# An antibody Fv against the response regulator PleD

Target, PleD: MTTKRILIIDDDDGVRDIIQISLEVAAGWEVITACCGTEGLQLAQSEQPDAILLDVMMPDMDGATTFKRLQANPATQQIPTILLTAKAKMSEKQQFIALGVTGVITKPFEAMDLVDQIRTLLRWTN

Starting Fv, numbered sequentially along each chain: VH: DVQLKQSGPGLVQPSQSLSITCTVSGFTFNNKPTHWVRQSPGKGLEWLGVINSDDEKAYNAAFISRLTISKDNSKSQVFFKMNSLQANDTGIYYCGRDKFQGIIHYWGQGTSVTVSS VL: DIQMTQTTSSLSASLGDRVTISCRASQDVRFYVNWYQQKPDGTVKLLIYYADTLKSGVPSRFSGSGSGTDYSLTISNLEQEDIATYFCQQDMILPLTFGGGTKLEIK

Here is the predicted structure of the unmutated complex.
Amino acid sequence: MTTKRILIIDDDDGVRDIIQISLEVAAGWEVITACCGTEGLQLAQSEQPDAILLDVMMPDMDGATTFKRLQANPATQQIPTILLTAKAKMSEKQQFIALGVTGVITKPFEAMDLVDQIRTLLRWTN
Amino acid sequence: DVQLKQSGPGLVQPSQSLSITCTVSGFTFNNKPTHWVRQSPGKGLEWLGVINSDDEKAYNAAFISRLTISKDNSKSQVFFKMNSLQANDTGIYYCGRDKFQGIIHYWGQGTSVTVSS
Amino acid sequence: DIQMTQTTSSLSASLGDRVTISCRASQDVRFYVNWYQQKPDGTVKLLIYYADTLKSGVPSRFSGSGSGTDYSLTISNLEQEDIATYFCQQDMILPLTFGGGTKLEIK
């Protein structure tokens, strides 16, 4: 099994740090962080992560817009993307799935649940 | 350990209302949606509705005219009320806790409801 | 609404057998399929979610597979405690919908 590399795009420093620690400690994955959508687009292309965790609610360029740009770029369109949302509504899940995201994870989360959901949605093995 | 405990009557007369309380206990982070599902001889398992963490609700269109779901977060309780019961509403009614957006991870023990005809 | 169809309503098998229960969706559900076990006493438990992910604590003799519109649950080394009715369910689109169930009996 190879170490996975995850790009986290979230403008909240505290949430981004908690996610990074959770993935590194619980899964042993390498984590790349971006503080905004624009930085996330650049890093997705340059770093070629195995997956992207993308926050929905961000200032300036929100997660939906960021995802559409990832999909429009041939260099990043194959990278599976999971959206992070504070809303646990099935109707929002349906809307985002229709955009082509791999899945949706609801905040707040427990560290083990986060890793388990990521593995499930990406169909990764331990 | 998450548990869902259901209370409510087992025998209901036609045209009466059914009320069930689902009490969720266990893990302290309790901000997940609660679903209601029934099982009847004629239709198997039917999803009835959900109440989301922000009190937003969705109902199965077949039940929307007579179904009310509500909750009290301070008591970890979800309330189910269905009006105008008829014989074909006989069945087992379950509450269920959604952990991963539409995946019912934990089920209540079920409330067996008989509507005499 | 998405219709979930389990064409086999009941199955009989012997202890130790391998059984497969099929479920078909009326449209592509993109792995958003869950499997539940209902014991004769009415107790319902989640077995598998997202087509093939085993819930913690569920025996490894249970497995899920499928894609698109066709999904299945497999039980290897059938045991007496596996007497139950098995339901598939999709969670891609509201309303959530269930298959009609497959009742498993052991000879």
């Amino acid at each position: 099994m190879t170490t996975k590399r995850i790009l986290i795009i979230d403008d909240d420093d505290g949430v981004r740090d908690i996610i990074q620690i959770s993935l590194e400690v619980a899964a042993g994955w390498e984590v790349i962080t971006a503080c905004c959508g624009t930085e996330g687009l650049q890093l997705a292309q340059s770093e070629q992560p195995d997956a992207i965790l993308l926050d929905v609610m961000m200032p300036d360029m929100d997660g939906a817009t960021t995802f559409k740009r990832l999909q429009a770029n041939p260099a990043t369109q194959q990278i599976p993307t999971i959206l992070l949302t504070a809303k646990a509504k099935m109707s929002e899940k349906q809307q985002f799935i229709a955009l082509g995201v791999t899945g949706v994870i609801t905040k707040p989360f427990e560290a083990m649940d986060l890793v388990d959901q990521i593995r499930t949605l990406l169909r990764w093995t331990n | 350990d998450v548990q869902l405990k259901q209370s409510g009557p087992g025998l209901v007369q036609p045209s009466q209302s059914l009320s069930i309380t689902c009490t969720v206990s266990g893990f302290t982070f309790n901000n997940k949606p609660t679903h209601w599902v029934r099982q009847s001889p004629g239709k198997g398992l039917e999803w009835l509705g959900v109440i989301n963490s922000d009190d937003e609700k969705a109902y199965n269109a077949a039940f929307i005219s007579r179904l009310t779901i509500s909750k009290d977060n301070s008591k970890s309780q979800v309330f189910f009320k269905m009006n105008s019961l008829q014989a074909n509403d006989t069945g087992i009614y379950y509450c269920g806790r959604d952990k991963f957006q539409g995946i019912i991870h934990y089920w209540g023990q079920g409330t067996s409801v008989t509507v005499s005809s | 609404d998405i219709q979930m169809t389990q064409t086999t309503s009941s199955l009989s098998a012997s202890l130790g057998d391998r059984v497969t229960i099929s479920c078909r969706a009326s449209q592509d559900v993109r792995f958003y399929v869950n499997w539940y076990q209902q014991k004769p006493d009415g107790t319902v438990k989640l077995l598998i979610y997202y087509a093939d992910t085993l819930k913690s604590g569920v025996p490894s003799r249970f497995s899920g597979s499928g894609s698109g519109t066709d999904y299945s649950l497999t039980i290897s080394n059938l045991e007496q405690e596996d007497i139950a009715t098995y339901f598939c369910q999709q969670d891609m689109i509201l309303p959530l919908t269930f298959g009609g169930g497959t009742k498993l009996e052991i000879k």

Nothing here was measured experimentally; the structures and the effects on binding are all computational predictions.

## CDR-L1 and its neighbouring loops

The first mutant, VL R30I + D52K, was predicted to impair binding severely. VL R30 had hydrogen-bonded to the backbone of target I97 and V101, and VL D52 had formed a salt bridge with target R123. Isoleucine cannot make those side-chain bonds, and lysine might repel R123, but the mutant could not be placed reliably and neither mutation was isolated.

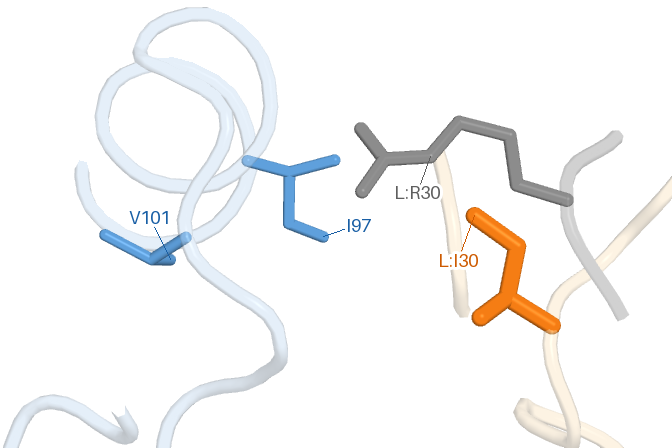
VL R30I beside target I97 and V101, with the old side chain in gray, the new one in orange and target residues in blue. These views use one predicted model apiece and draw its polar contacts as dashes; some don't hold up in repeat predictions, and the text doesn't count them.

VL F31I + I93L also sharply impaired predicted binding. In the starting design, VL F31 lay against target R123 and VL I93 against target Q94. Losing a flat ring beside an arginine was a plausible cost, although no trustworthy model of the complex emerged to support that reading.

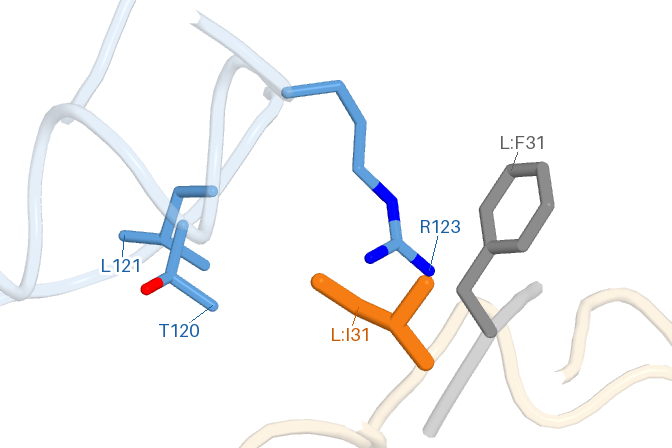
VL F31I with target T120, L121 and R123.

## Around target K89 and T120

VH E56D left predicted binding essentially unchanged. The shorter acid kept both the packing and the salt bridge with target K89, so either length apparently reached the lysine. Elsewhere, VH F29 lost contact with target P108. The starting design remained the current lead.

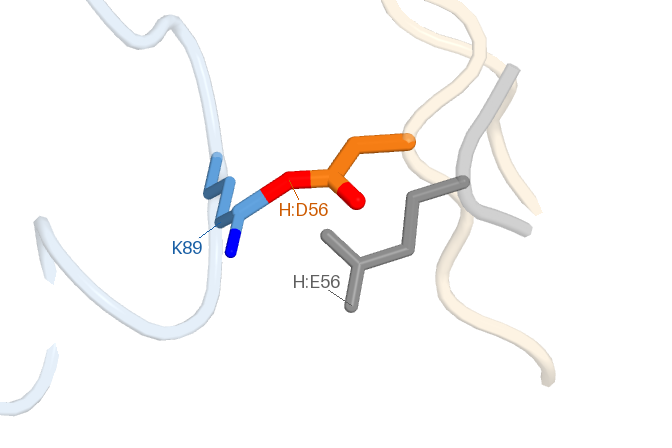
VH E56D next to target K89.

With VL T53N + I93V, modelled binding was again about the same, and neither mutation was kept. VL N53 only grazed target T120, where threonine had packed, while VL V93 still rested on target Q94. The VH F29 contact with target P108 dropped out once more, suggesting that it contributed little.

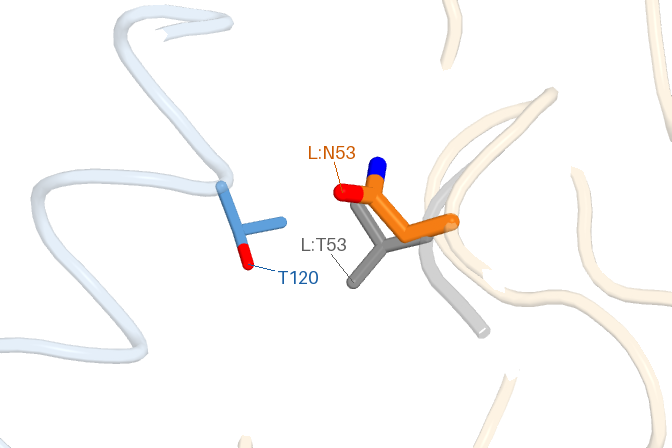
VL T53N next to target T120.

VH E56Q + VL T53Q was predicted to impair binding greatly. The first mutation removed the charge that paired with target K89, and the second put a longer side chain where threonine had met target T120. Since aspartate had been tolerated at VH 56, the lost charge was a reasonable suspect, but this double mutant gave no dependable structure to examine.

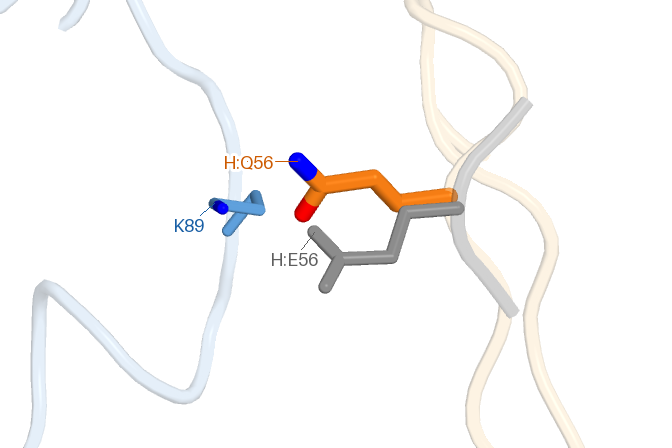
VH E56Q near target K89, with the mutant superimposed on the earlier design's pose.

## CDR-H1

Predicted binding was impaired by VH F29L + P33R. VH L29 did not hold phenylalanine's contact with target P108. Where proline had packed on target A88, VH R33 hydrogen-bonded to that residue's backbone and reached target M90. However, the salt bridge from VH K99 to target D113 disappeared, as did the packing of VL Y32 on target K93 and VL T53 on target T120. Accommodating the arginine may have shifted the wider interface.

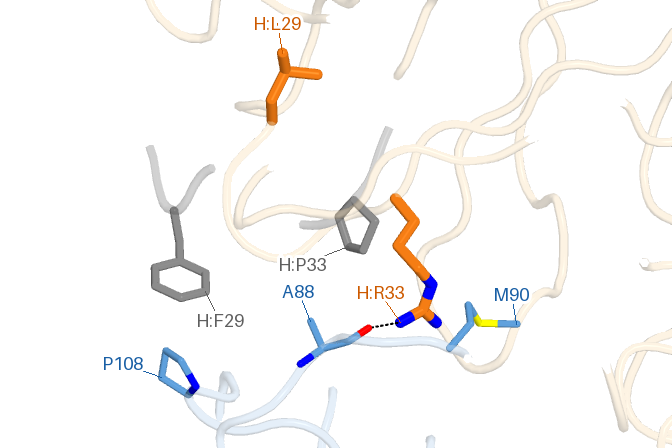
VH F29L + P33R with target A88, M90 and P108.

## CDR-L2 and target R123

VL D52S was predicted to improve binding and became the current lead. The salt bridge to target R123 gave way to a hydrogen bond from serine, and VL Y50 now packed against that arginine, while VH F29 left target P108. An exposed salt bridge often yields little once the cost of shedding water is paid, and a small neutral residue may have let R123 settle against the tyrosine.

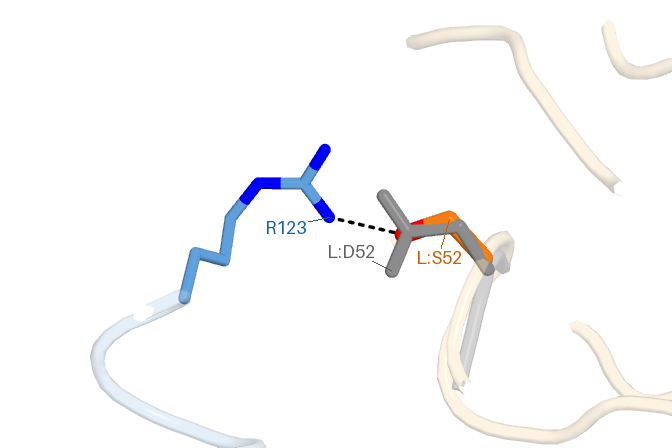
VL D52S beside target R123.

On that background, VL Y50V + L96W heavily impaired computed binding. VL Y50 had covered target T120, L121 and R123, whereas VL L96 had only skimmed target M90. Valine was probably too small to replace the ring, and tryptophan may have been too large for its site. With the binding mode uncertain, these explanations could not be separated.

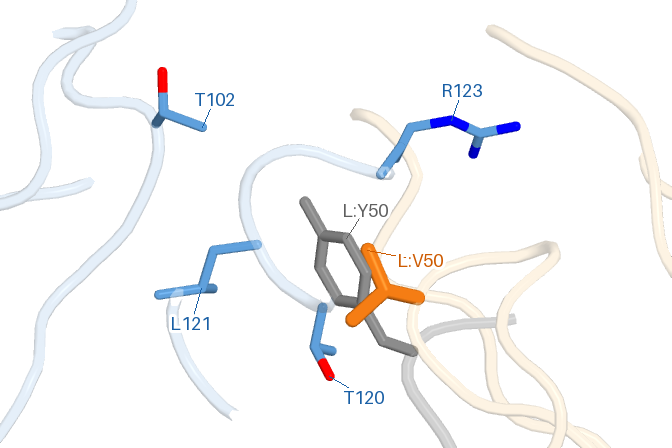
VL Y50V with target T102, T120, L121 and R123.

## CDR-H3 and CDR-L3

VH N52D + F100W improved predicted binding, and both mutations were carried forward. VH 52 packed on target A88 before and after the change. At VH 100, phenylalanine had met only target Q117, while the larger indole spread across target D116, Q117 and T120. Packing also appeared between VH P33 and target A88, and between VH Q101 and target K93. The broader ring may have helped, but so may a new acid near target K89.

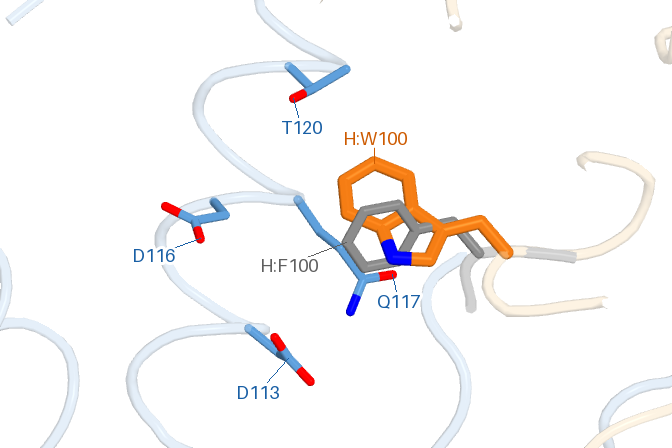
VH F100W with target D113, D116, Q117 and T120.

A further improvement in binding was predicted for VH W100Y + Q101I, which became the current lead. VH Y100 gave up target D116 and T120 but stayed on Q117, and it both packed against and hydrogen-bonded to target D113. VH I101 retained glutamine's backbone hydrogen bond and packing with target K93 while extending onto target A88, M90 and T106, a patch offering plenty of nonpolar surface. Nearby, VH H35 met target M90, VH D52 packed on target K89 in place of VH E56, and VH S53 bonded to the backbone of target A88.

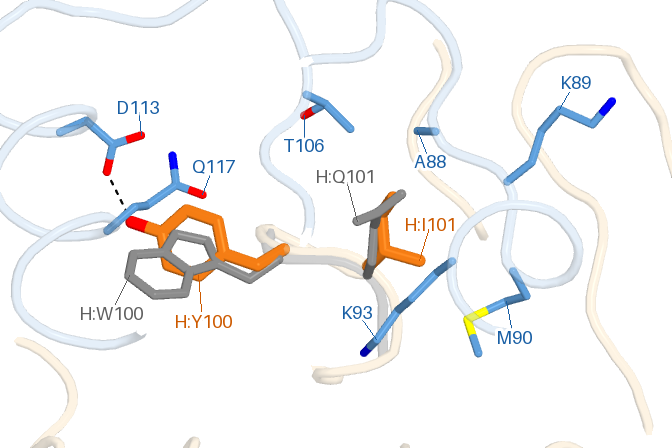
VH W100Y + Q101I with target A88, M90, K93, T106, D113 and Q117.

VL D91F + L94F was predicted to impair binding strongly. VL F91 kept the backbone hydrogen bond to target K93 but lost the salt bridge. VL F94 preserved leucine's contacts with target M90 and Q94 and added packing on Q94, yet VH H35 and D52 came away from target M90 and K89. Depriving K93 of its countercharge was a likely cost, although crowding by the rings could also have contributed.

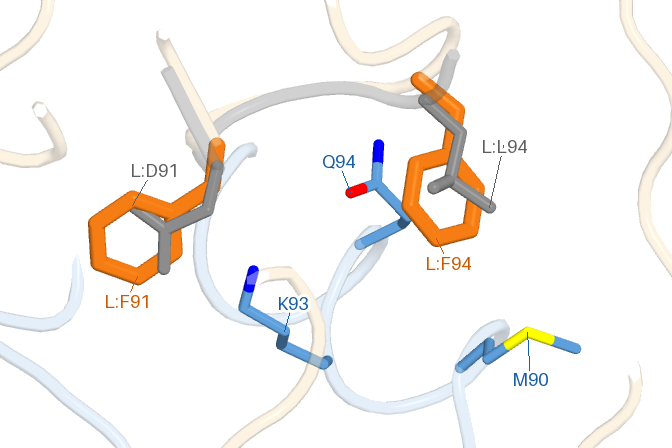
VL D91F + L94F with target M90, K93 and Q94.

The reversion VH I101Q impaired modelled binding. Glutamine kept the contacts with target K93 and T106 and added a hydrogen bond to the backbone of target K89, but no longer packed on target A88 or M90. VH H35 and D52 also lost their hold on M90, and VH E56 its bond to target S91. This single mutation showed that the predictions favored isoleucine in its own right, probably because nonpolar packing was worth more here than the added bond.

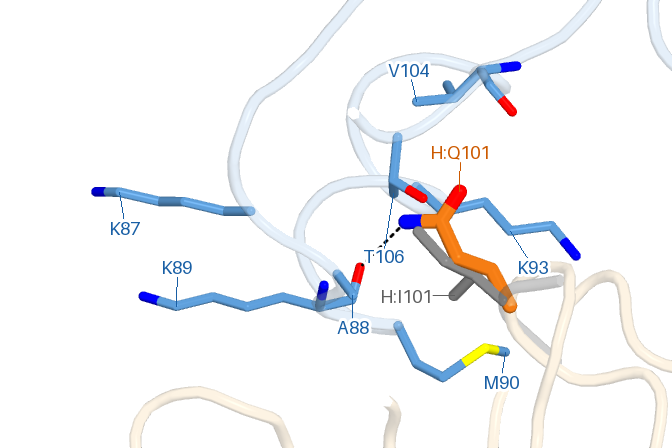
VH I101Q among target A88, K89, M90, K93 and T106.

## Small residues in CDR-L2 and CDR-H3

VL A51L badly impaired predicted binding. Leucine, like alanine, scarcely reached target R123. Elsewhere, VL R30 lost its hydrogen bond to the backbone of target I97, and VL L94 gained packing on target Q94. These modest changes did not explain so large an effect; the extra bulk may have strained the VL loops.

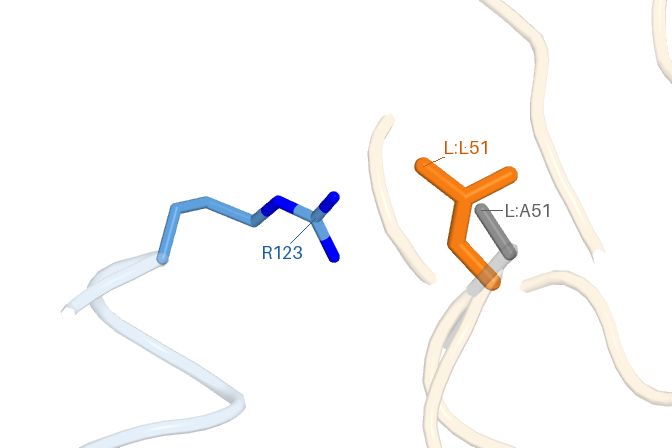
VL A51L near target R123.

Binding was likewise predicted to be severely impaired by VH G102L. Glycine had hardly touched target M90 and K93, and leucine packed on both. Meanwhile, VH F29, H35 and D52 lost their packing on target P108, M90 and K89, respectively. The side chain may have wedged the surfaces apart, or the loop may have needed a backbone conformation that suits glycine.

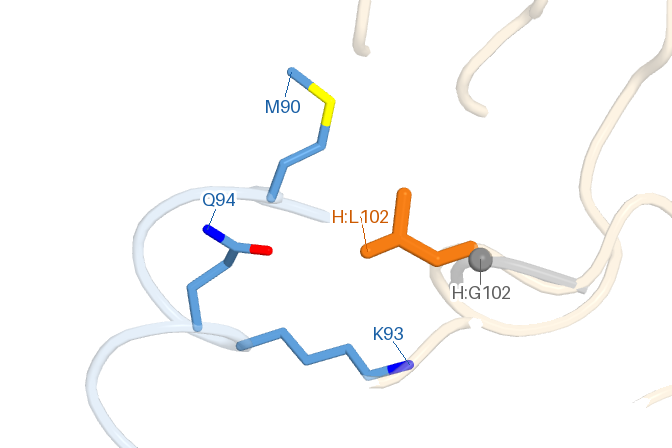
VH G102L with target M90, K93 and Q94.

## Around target R123, D113 and I97

VL S52N made no appreciable difference to predicted binding, so serine stayed. Asparagine lost the hydrogen bond to target R123 and only brushed that residue. This suggested that the earlier gain from VL D52S owed more to removing the aspartate than to serine's particular bond.

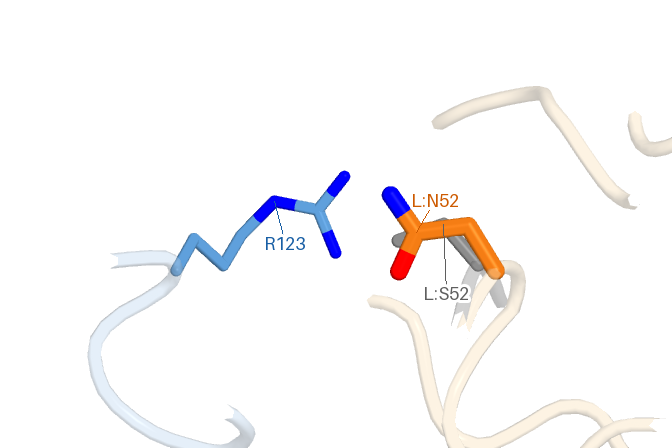
VL S52N beside target R123.

Computed binding also held steady with VL F31W, which was not adopted. Tryptophan lay against target R123 as phenylalanine had, and no other contacts changed. Either aromatic face seemed sufficient for the arginine.

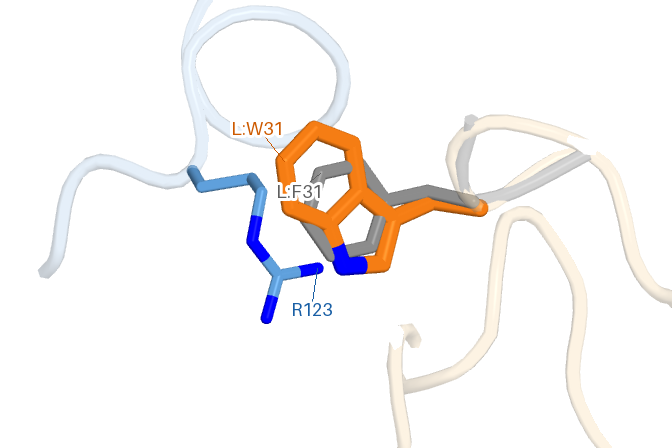
VL F31W beside target R123.

VH Y100F + VL R30Y was predicted to impair binding by a wide margin. VH F100 still packed on target D113 and Q117 but lacked the hydroxyl that had bonded to D113. VL Y30 made no stable target contact, whereas arginine had bonded to the backbone of target I97 and V101. Both mutations removed hydrogen bonds, so the loss could not be assigned to either alone.

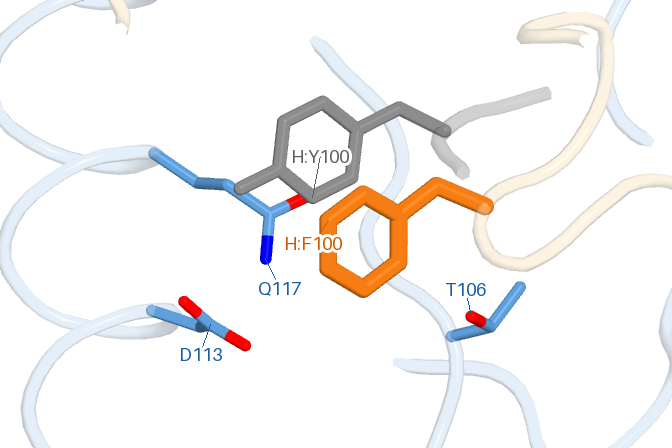
VH Y100F with target T106, D113 and Q117.

## The interface as a whole

The best design carried VH N52D + F100Y + Q101I and VL D52S, and was predicted to bind far better than the starting Fv.

Its sequence: VH: DVQLKQSGPGLVQPSQSLSITCTVSGFTFNNKPTHWVRQSPGKGLEWLGVIDSDDEKAYNAAFISRLTISKDNSKSQVFFKMNSLQANDTGIYYCGRDKYIGIIHYWGQGTSVTVSS VL: DIQMTQTTSSLSASLGDRVTISCRASQDVRFYVNWYQQKPDGTVKLLIYYASTLKSGVPSRFSGSGSGTDYSLTISNLEQEDIATYFCQQDMILPLTFGGGTKLEIK

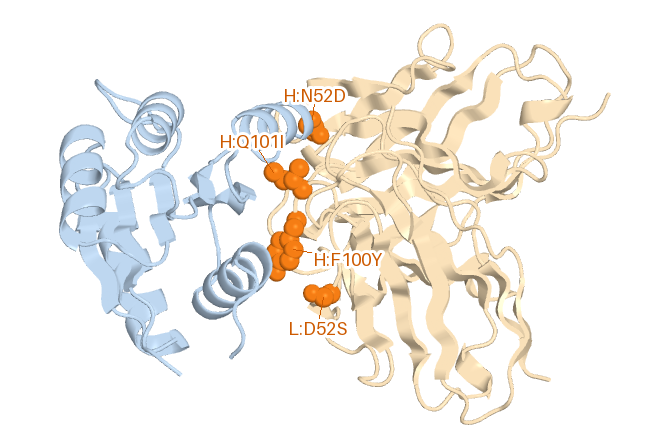
The final complex, with PleD in pale blue, the Fv in pale orange and side chains that differ from the start as orange spheres.

The predictions favored a CDR-H3 with a branched nonpolar residue at VH 101, against target A88, M90, K93 and T106, and an aromatic at VH 100, where tyrosine could also bond to target D113. They appeared to favor acids facing the target's lysines, at VH 56 for K89 and VL 91 for K93, and arginine at VL 30 for the backbone of target I97 and V101, although these charges were removed only in double mutants. Target R123 seemed best served by aromatic rings at VL 31 and VL 50 and a small neutral polar residue at VL 52.

The clearest thing to avoid was added bulk at VL A51 or VH G102, where leucine alone was very costly to predicted binding. More generally, the predictions tended to disfavor new local contacts gained at the expense of the VH packing around target M90.